# Side-chain preferences at an antibody interface with FliS

The target is FliS, a flagellar secretion chaperone from Aquificota. The site considered here is largely helical, with acidic, basic and aliphatic side chains, and the binder is an antibody Fv.

Target sequence: MTNPYSAYENNYTQIESKEDLLIKTYEEILSLLNIAKFALQENDIKTKAESITKITDAILVLKASLDKESGREIAENLDKLYDFCIEELLKANTLNKEEHIQNVIEVLTPIYEGFKEARKNLNENR

Starting design: VH: QVQLVQSGAEVKKPGASVKVSCKGSGYTFADVNIHWVRQAPGQRLEWIGEIEADDGYTRYNQKFKGRVTLTVDISASTAYMELSSLRSEDTAVYYCARSLPGQRGIDIWGQGTLVTVSS VL: DVVMTQSPLSLPVTPGEPASISCRSSQSLKIGFFPDFLNWYLQKPGQSPQLLIYGGSNRASGVPDRFSGSGSGTDFTLKISRVEAEDVGVYYCMQDLLIPYTFGQGTKVEIK

The two are predicted to dock like this:
Amino acid sequence: MTNPYSAYENNYTQIESKEDLLIKTYEEILSLLNIAKFALQENDIKTKAESITKITDAILVLKASLDKESGREIAENLDKLYDFCIEELLKANTLNKEEHIQNVIEVLTPIYEGFKEARKNLNENR
Amino acid sequence: QVQLVQSGAEVKKPGASVKVSCKGSGYTFADVNIHWVRQAPGQRLEWIGEIEADDGYTRYNQKFKGRVTLTVDISASTAYMELSSLRSEDTAVYYCARSLPGQRGIDIWGQGTLVTVSS
Amino acid sequence: DVVMTQSPLSLPVTPGEPASISCRSSQSLKIGFFPDFLNWYLQKPGQSPQLLIYGGSNRASGVPDRFSGSGSGTDFTLKISRVEAEDVGVYYCMQDLLIPYTFGQGTKVEIK
């Protein structure tokens, strides 16, 4: 059984499980995506731009945190999906079209649900 | 209006168990995390644990692991904390409180439930 | 456990004057791009705690802008630019990075 968390580097401090930190990251990203989508619907350009900037920074950190040696195909696939999300966020920000935000939501949601399920299955090892 | 309403005060003897309820209203209960925090007289706040309402995933303060069980009944919009093998030092006000996934901070707190443990 | 240390523990203030509360953690609350895992609460007399500041510096909904949070890593400060009578109570810092999440001792702010 492939552990999708192997796609990410370990935290040497053991402060928070990397599973919990990754889930928190995705939850913040998805929350900000919904804020940006609502901001566009309300013509709130400032909130939209601020939200998109935060989302982009978070995705860049996720991308930089990938361990392609240990994660192999999973890490490579995530890397490509993050590149797609970054491109869509740029389009959302420049074109002010919520469809590009929705595309990012649709990519990240199933990944998030998969990590949540994997964390639940790993709970037996705590 | 968003709120958490807790069950009433309890008086228990050492060795007994207590189960405190926490009913949410004004929001979709499955979308929240419920924390439990206690405050003994004159003491600081102490975090007991957290339950994610959507999947029942729990995280416990190790100090209480083995004596505390957190559960949710989504259909009743109610979270529960059960604390067993009560001791006098468990006398405290017990709070339930919520946080939202993707947002920081515990933003809505229940009114508190006084649990008194005395012989 | 992460130890949260507040100072001062008692802070008498004159209405209209500023107040400042320090919080120090026994280890860094900064991880990567996340806002610091540091929150501030006010517990008014006879009430439940209420969230004032989350993520080190972000005001919670409905919190007046006279409240501000600053700091990073291990050292954090809550400031009240002009104290009002309704601001009396006990202020707690709290870390939510490591389980168990932990609170400071509290700082009692009162009108002198």

All structures are modelled, and every effect on binding is a prediction drawn from them rather than a measurement. Each mutant is compared with the template, the best design up to that point. Numbering is sequential along each chain; antibody residues are marked VH or VL, and unmarked residues belong to FliS.

## The heavy-chain loops and CDR-L3

The first mutant changes VH tyrosine 57 to glutamate. In the starting design, this CDR-H2 ring rests against Arg119 and Asn123. Predicted affinity for the target falls sharply. The mutant cannot be placed reliably on FliS, so the cause is uncertain. Although the target is basic here, another carboxylate may be unwelcome in a loop that already carries VH Glu52, VH Asp54 and VH Asp55.

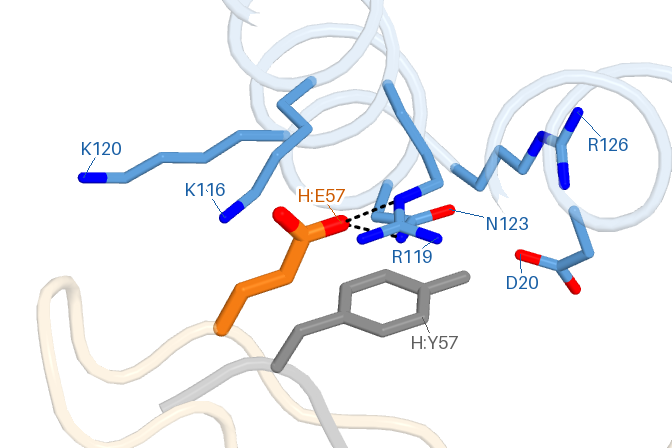
VH tyrosine 57 (gray) to glutamate (orange), with FliS residues including Arg119, Lys120 and Asn123 in blue. These views use one predicted model apiece and draw its polar contacts as dashes; the text goes by what most predictions agree on, which may be fewer bonds.

In CDR-H3, VH glycine 102 to aspartate adds a side chain where the loop only grazes Glu27, Glu28 and Ser31. The change is predicted to weaken the interaction. No dependable pose emerges, but repulsion by the target's glutamates and the loss of glycine's backbone freedom are both plausible causes.

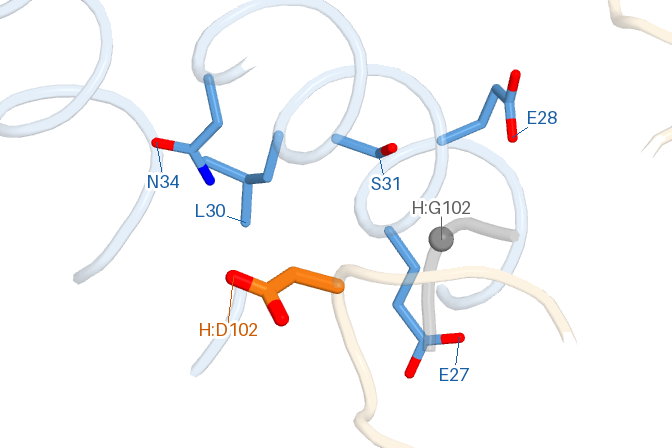
VH glycine 102 to aspartate, with Glu27, Glu28 and Ser31.

VL isoleucine 99 to tryptophan enlarges a CDR-L3 residue that has no persistent contact with FliS. The prediction classes this change as strongly affinity-reducing. The binding mode is unresolved, and contacts offer no explanation; the indole may simply be too bulky for its surroundings.

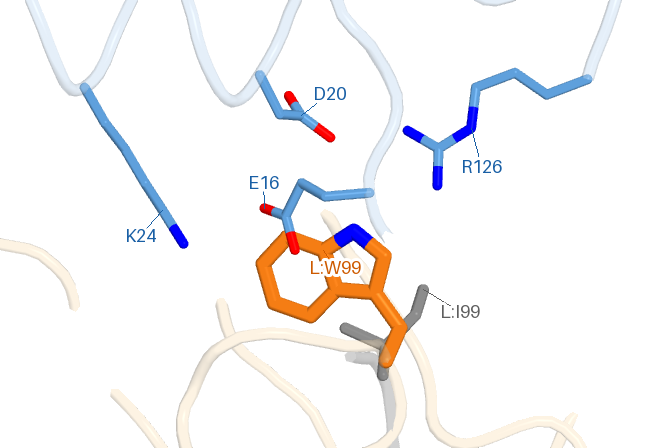
VL isoleucine 99 to tryptophan, superimposed on the template's pose, with Glu16, Asp20 and Lys24.

## The aromatic residues of CDR-L1

VL phenylalanine 37 to tyrosine adds a hydroxyl to a ring in marginal contact with Lys24. The mutant is predicted to be a better binder and becomes the template. The tyrosine lies against Lys24 and hydrogen bonds to Glu28, which may account for the gain. However, the pose also shifts: VL Phe34 reaches Leu32 and Ala58, while VL Phe33 leaves Ala58 and Val61, and VH Pro101 leaves Glu27. The benefit may therefore extend beyond the new bond.

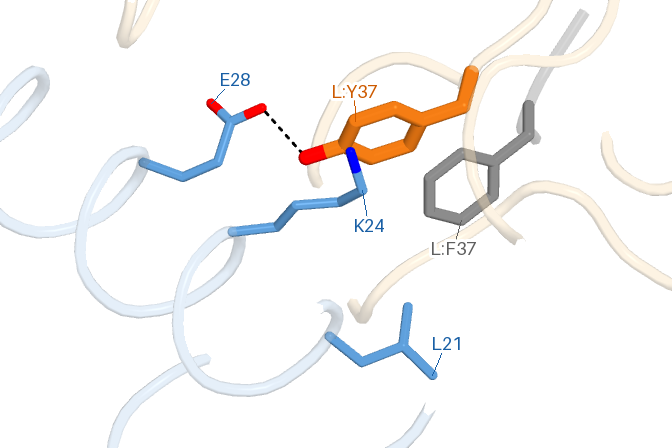
VL phenylalanine 37 to tyrosine, with Leu21, Lys24 and Glu28.

VL phenylalanine 34 to asparagine replaces the ring that now covers Thr25, Glu28, Leu32 and Ala58. Computed affinity worsens. The asparagine only brushes Thr25, and in the altered pose VL Tyr37 loses its bond to Glu28, while VL Leu97 and VL Leu98 part from Leu21. Gains elsewhere, including a salt bridge from VH Asp55 to Lys116, do not compensate. A small amide is probably a poor match for this largely nonpolar patch.

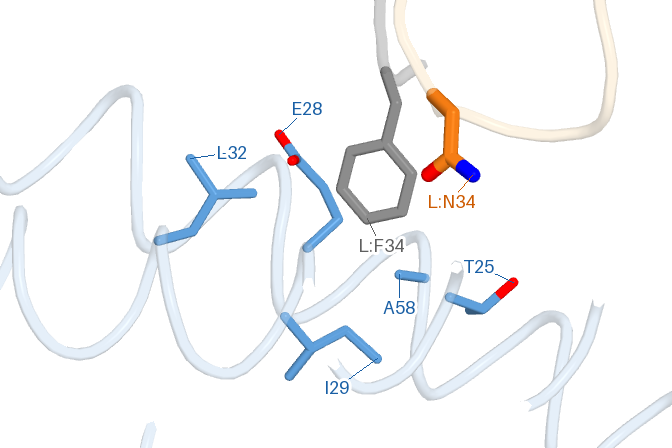
VL phenylalanine 34 to asparagine, with Thr25, Glu28, Leu32 and Ala58.

## CDR-H2 opposite Asp20

VH arginine 59 to glutamate reverses the charge of a residue that lies against Asp20 and forms a salt bridge with it, close to the similarly charged Lys24 and Arg119. The expected effect is a weaker interaction. The glutamate sits near Asp20, so attraction has presumably given way to repulsion.

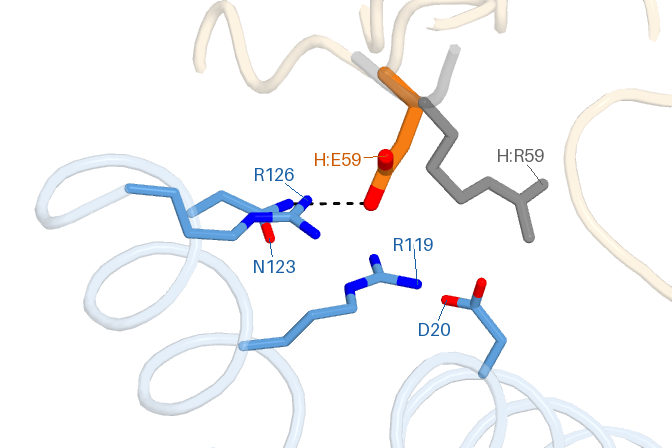
VH arginine 59 to glutamate, with Asp20, Arg119 and Asn123.

VH arginine 59 to histidine exchanges the same partner of Asp20 for a mostly uncharged ring. This change is modelled as affinity-neutral, and the template keeps arginine. Histidine contacts Asp20 and hydrogen bonds to it. Elsewhere, VH Gly102 gains a backbone hydrogen bond with Ser31, and VL Leu97 and VL Leu98 lose Leu21. Together with the glutamate result, this suggests that Asp20 needs a compatible polar partner, though not necessarily a cation.

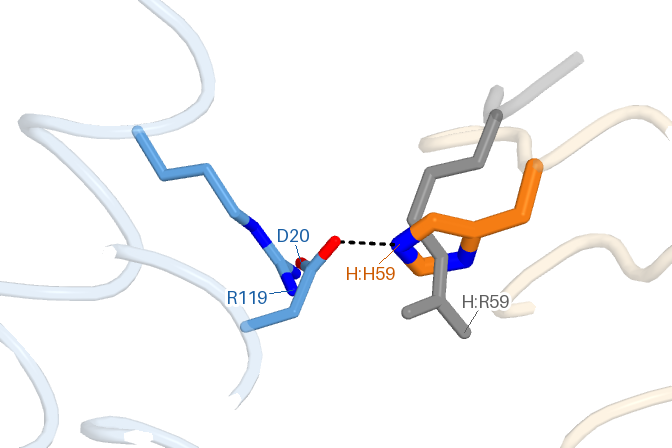
VH arginine 59 to histidine, with Asp20 and Arg119.

## CDR-L3 around Leu21 and Lys24

VL aspartate 96 to lysine alters a residue linked to Lys24 by a backbone hydrogen bond. The prediction is a far worse binder, with no reliable placement on FliS. Positive charge near Lys24 could be responsible, as could the loss of the aspartate itself.

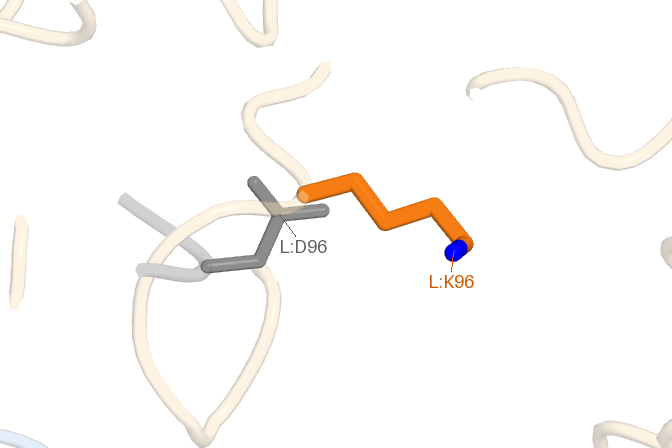
VL aspartate 96 to lysine, with no FliS residue near enough to be drawn.

VL aspartate 96 to methionine puts an uncharged side chain at the same backbone link to Lys24. Predicted affinity drops steeply, again without a trustworthy pose. Charge reversal alone therefore cannot explain both mutants. The aspartate may help shape the loop, or long side chains may not fit here.

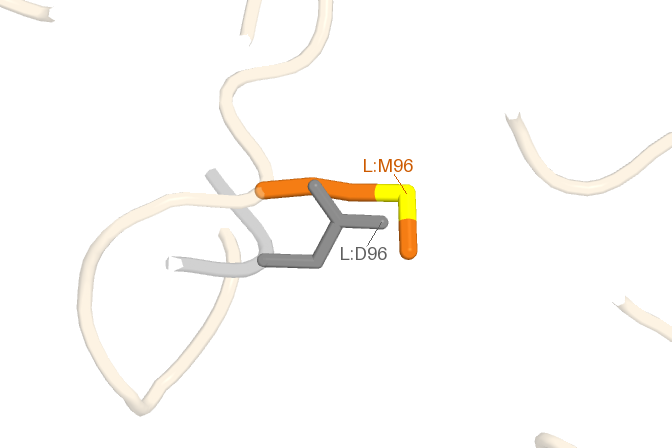
VL aspartate 96 to methionine, with no FliS residue within drawing range.

VL leucine 97 to isoleucine moves the branch point of a side chain that leans on Leu21. In the model, this leaves the strength of the interaction essentially alone, and the change is not retained. Isoleucine scarcely reaches Leu21, which suggests that leucine's contact contributes only modestly.

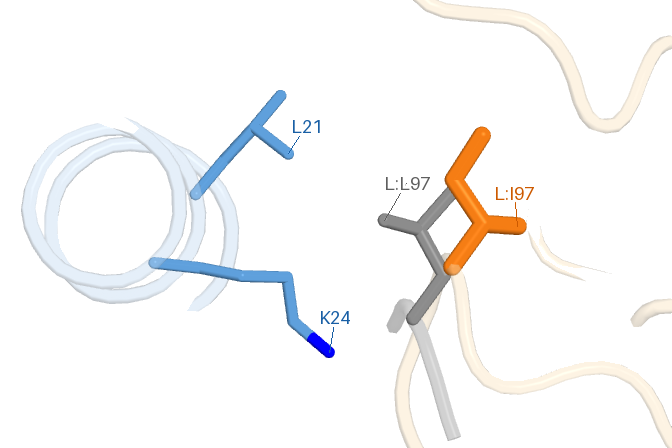
VL leucine 97 to isoleucine, with Leu21 and Lys24.

VL tyrosine 101 to phenylalanine removes the hydroxyl from a residue that hydrogen bonds to Lys24. The change is computed to be affinity-neutral, and tyrosine stays. Phenylalanine makes only glancing contact with Lys24, so the hydrogen bond appears dispensable when the ring remains.

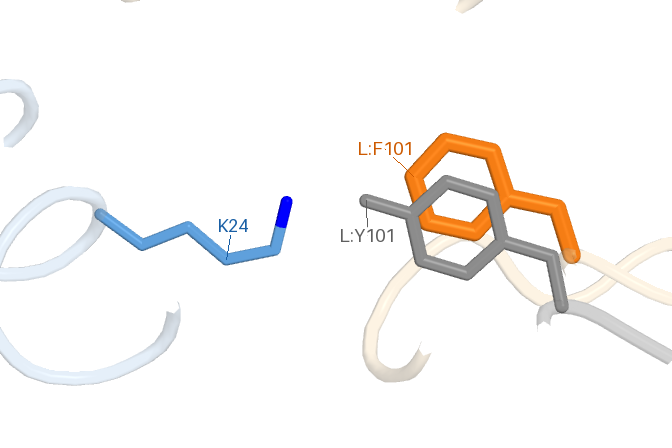
VL tyrosine 101 to phenylalanine, with Lys24.

## CDR-H2 and CDR-H3

VH tyrosine 57 to threonine shortens a residue that, in the current template, spans Arg119, Lys120 and Asn123. By prediction this is probably a neutral change, and it is not carried forward. Threonine only skims those residues, and VH Asp55 loses its backbone bond with Lys120. In exchange, VH Thr58 hydrogen bonds to Asn123, and VH Arg59 meets Glu16, pairs with Glu19 and moves away from Lys24. These adjustments may offset the missing ring, implying that the earlier glutamate penalty reflects more than the loss of tyrosine.

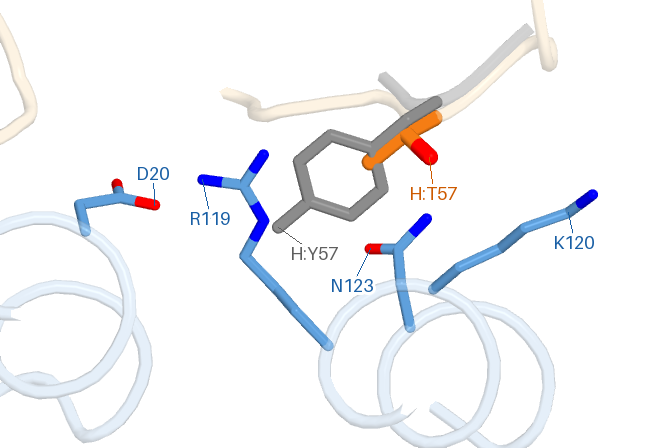
VH tyrosine 57 to threonine, with Arg119, Lys120 and Asn123.

VH leucine 100 to proline constrains the backbone at a CDR-H3 position with no lasting target contact. Modelled affinity is maintained, and the template is unchanged. Proline likewise makes no stable contact, and the loop seems to accommodate it.

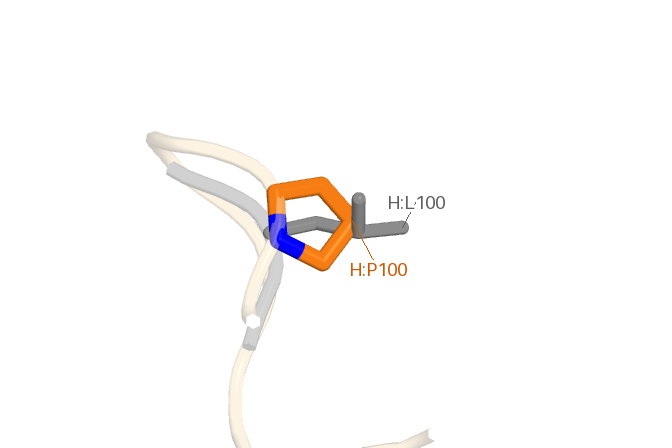
VH leucine 100 to proline, with no FliS residue close enough to appear.

## The light chain along the Leu21 helix

VL leucine 97 to methionine replaces the branched side chain against Leu21 with a longer, unbranched one. The change is predicted to strengthen the interaction and enters the template. Methionine keeps the Leu21 contact, while VL Leu98 gives up its own and VH Arg59 no longer lies near Lys24. The contacts do not clearly explain the gain, although flexible methionine may fit more closely than either leucine or isoleucine.

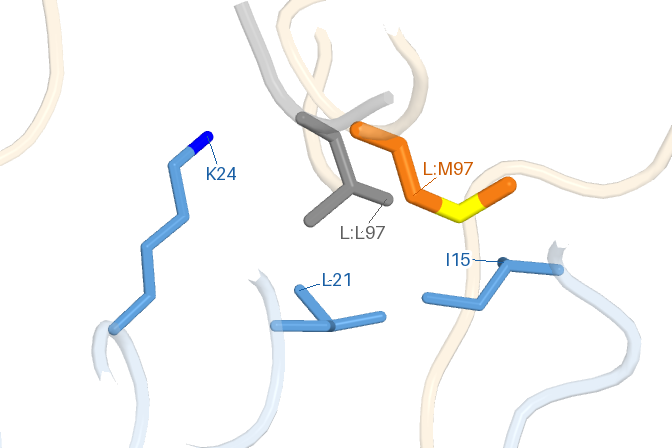
VL leucine 97 to methionine, with Ile15, Leu21 and Lys24.

VL tyrosine 101 to arginine substitutes a cation for the aromatic residue hydrogen bonded to Lys24. The prediction marks this as strongly affinity-reducing, and no well-defined complex results. Since phenylalanine is tolerated, the likely cause is loss of the ring or repulsion from Lys24, rather than the missing hydrogen bond.

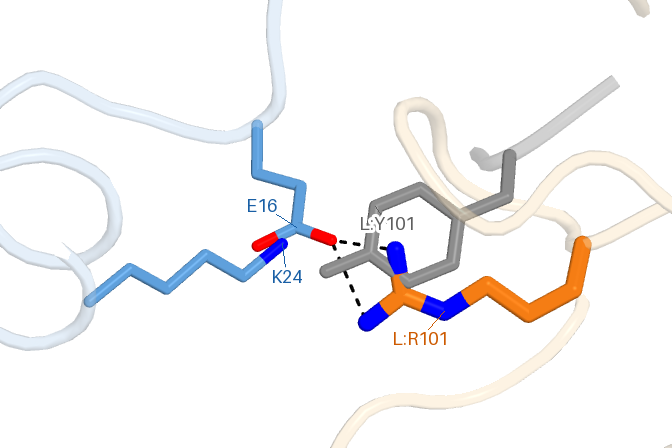
VL tyrosine 101 to arginine, with Glu16 and Lys24.

VL isoleucine 31 to tyrosine enlarges a CDR-L1 residue that sits against Leu21. The mutant is expected to be a better binder, and the change is kept. Tyrosine retains Leu21 and extends to Thr25, probably burying more of the helix face.

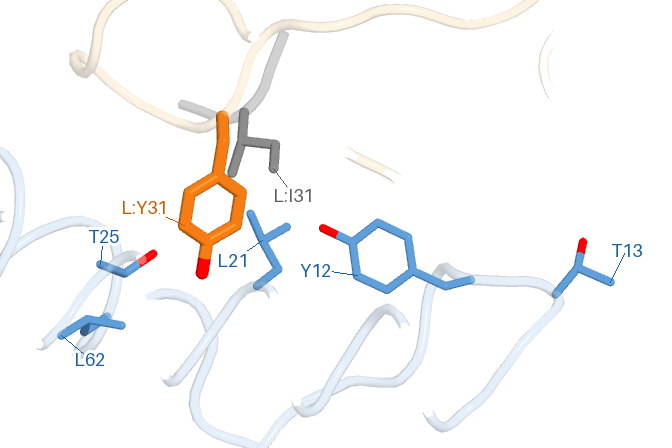
VL isoleucine 31 to tyrosine, with Tyr12, Leu21, Thr25 and Leu62.

## The interface as a whole

The best design of the series combines VL isoleucine 31 to tyrosine, VL phenylalanine 37 to tyrosine and VL leucine 97 to methionine. It is predicted to bind far better than the starting design, and its interface is modelled with confidence.

Final design: VH: QVQLVQSGAEVKKPGASVKVSCKGSGYTFADVNIHWVRQAPGQRLEWIGEIEADDGYTRYNQKFKGRVTLTVDISASTAYMELSSLRSEDTAVYYCARSLPGQRGIDIWGQGTLVTVSS VL: DVVMTQSPLSLPVTPGEPASISCRSSQSLKYGFFPDYLNWYLQKPGQSPQLLIYGGSNRASGVPDRFSGSGSGTDFTLKISRVEAEDVGVYYCMQDMLIPYTFGQGTKVEIK

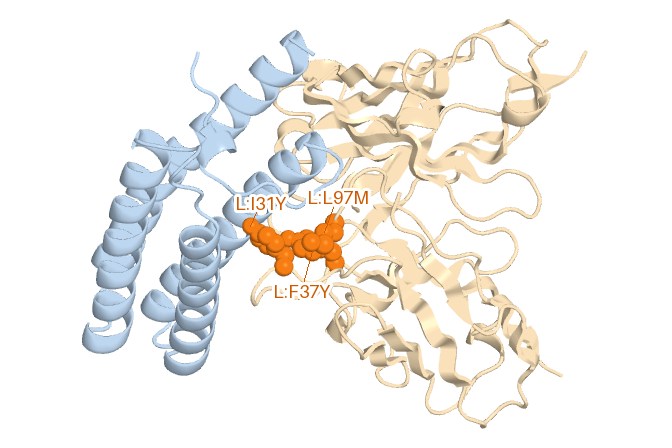
The final complex, with FliS in pale blue, the Fv in pale orange and the side chains that differ from the start as orange spheres.

The predictions favor aromatic and flexible nonpolar side chains along the helix from Leu21 to Leu32. VL Tyr31, VL Tyr37 and VL Met97 converge on Leu21, although the earlier bond from VL Tyr37 to Glu28 is not evident in the final model. VL Phe34 covers Thr25, Glu28, Ile29, Leu32 and Ala58, where a small polar replacement is disfavored. Near Lys24, the preference is for aspartate at VL 96 and an aromatic ring, with or without a hydroxyl, at VL 101.

The heavy chain supplies complementary charge. VH Glu52, VH Asp54 and VH Asp55 pair with Lys116, and VH Arg104 with Glu28, though no mutant tests these pairs. Arginine or histidine suits VH 59 opposite Asp20, and tyrosine or threonine suits VH 57. The predictions argue against acidic residues at VH 57, VH 59 and VH 102, lysine or methionine at VL 96, tryptophan at VL 99, and arginine at VL 101.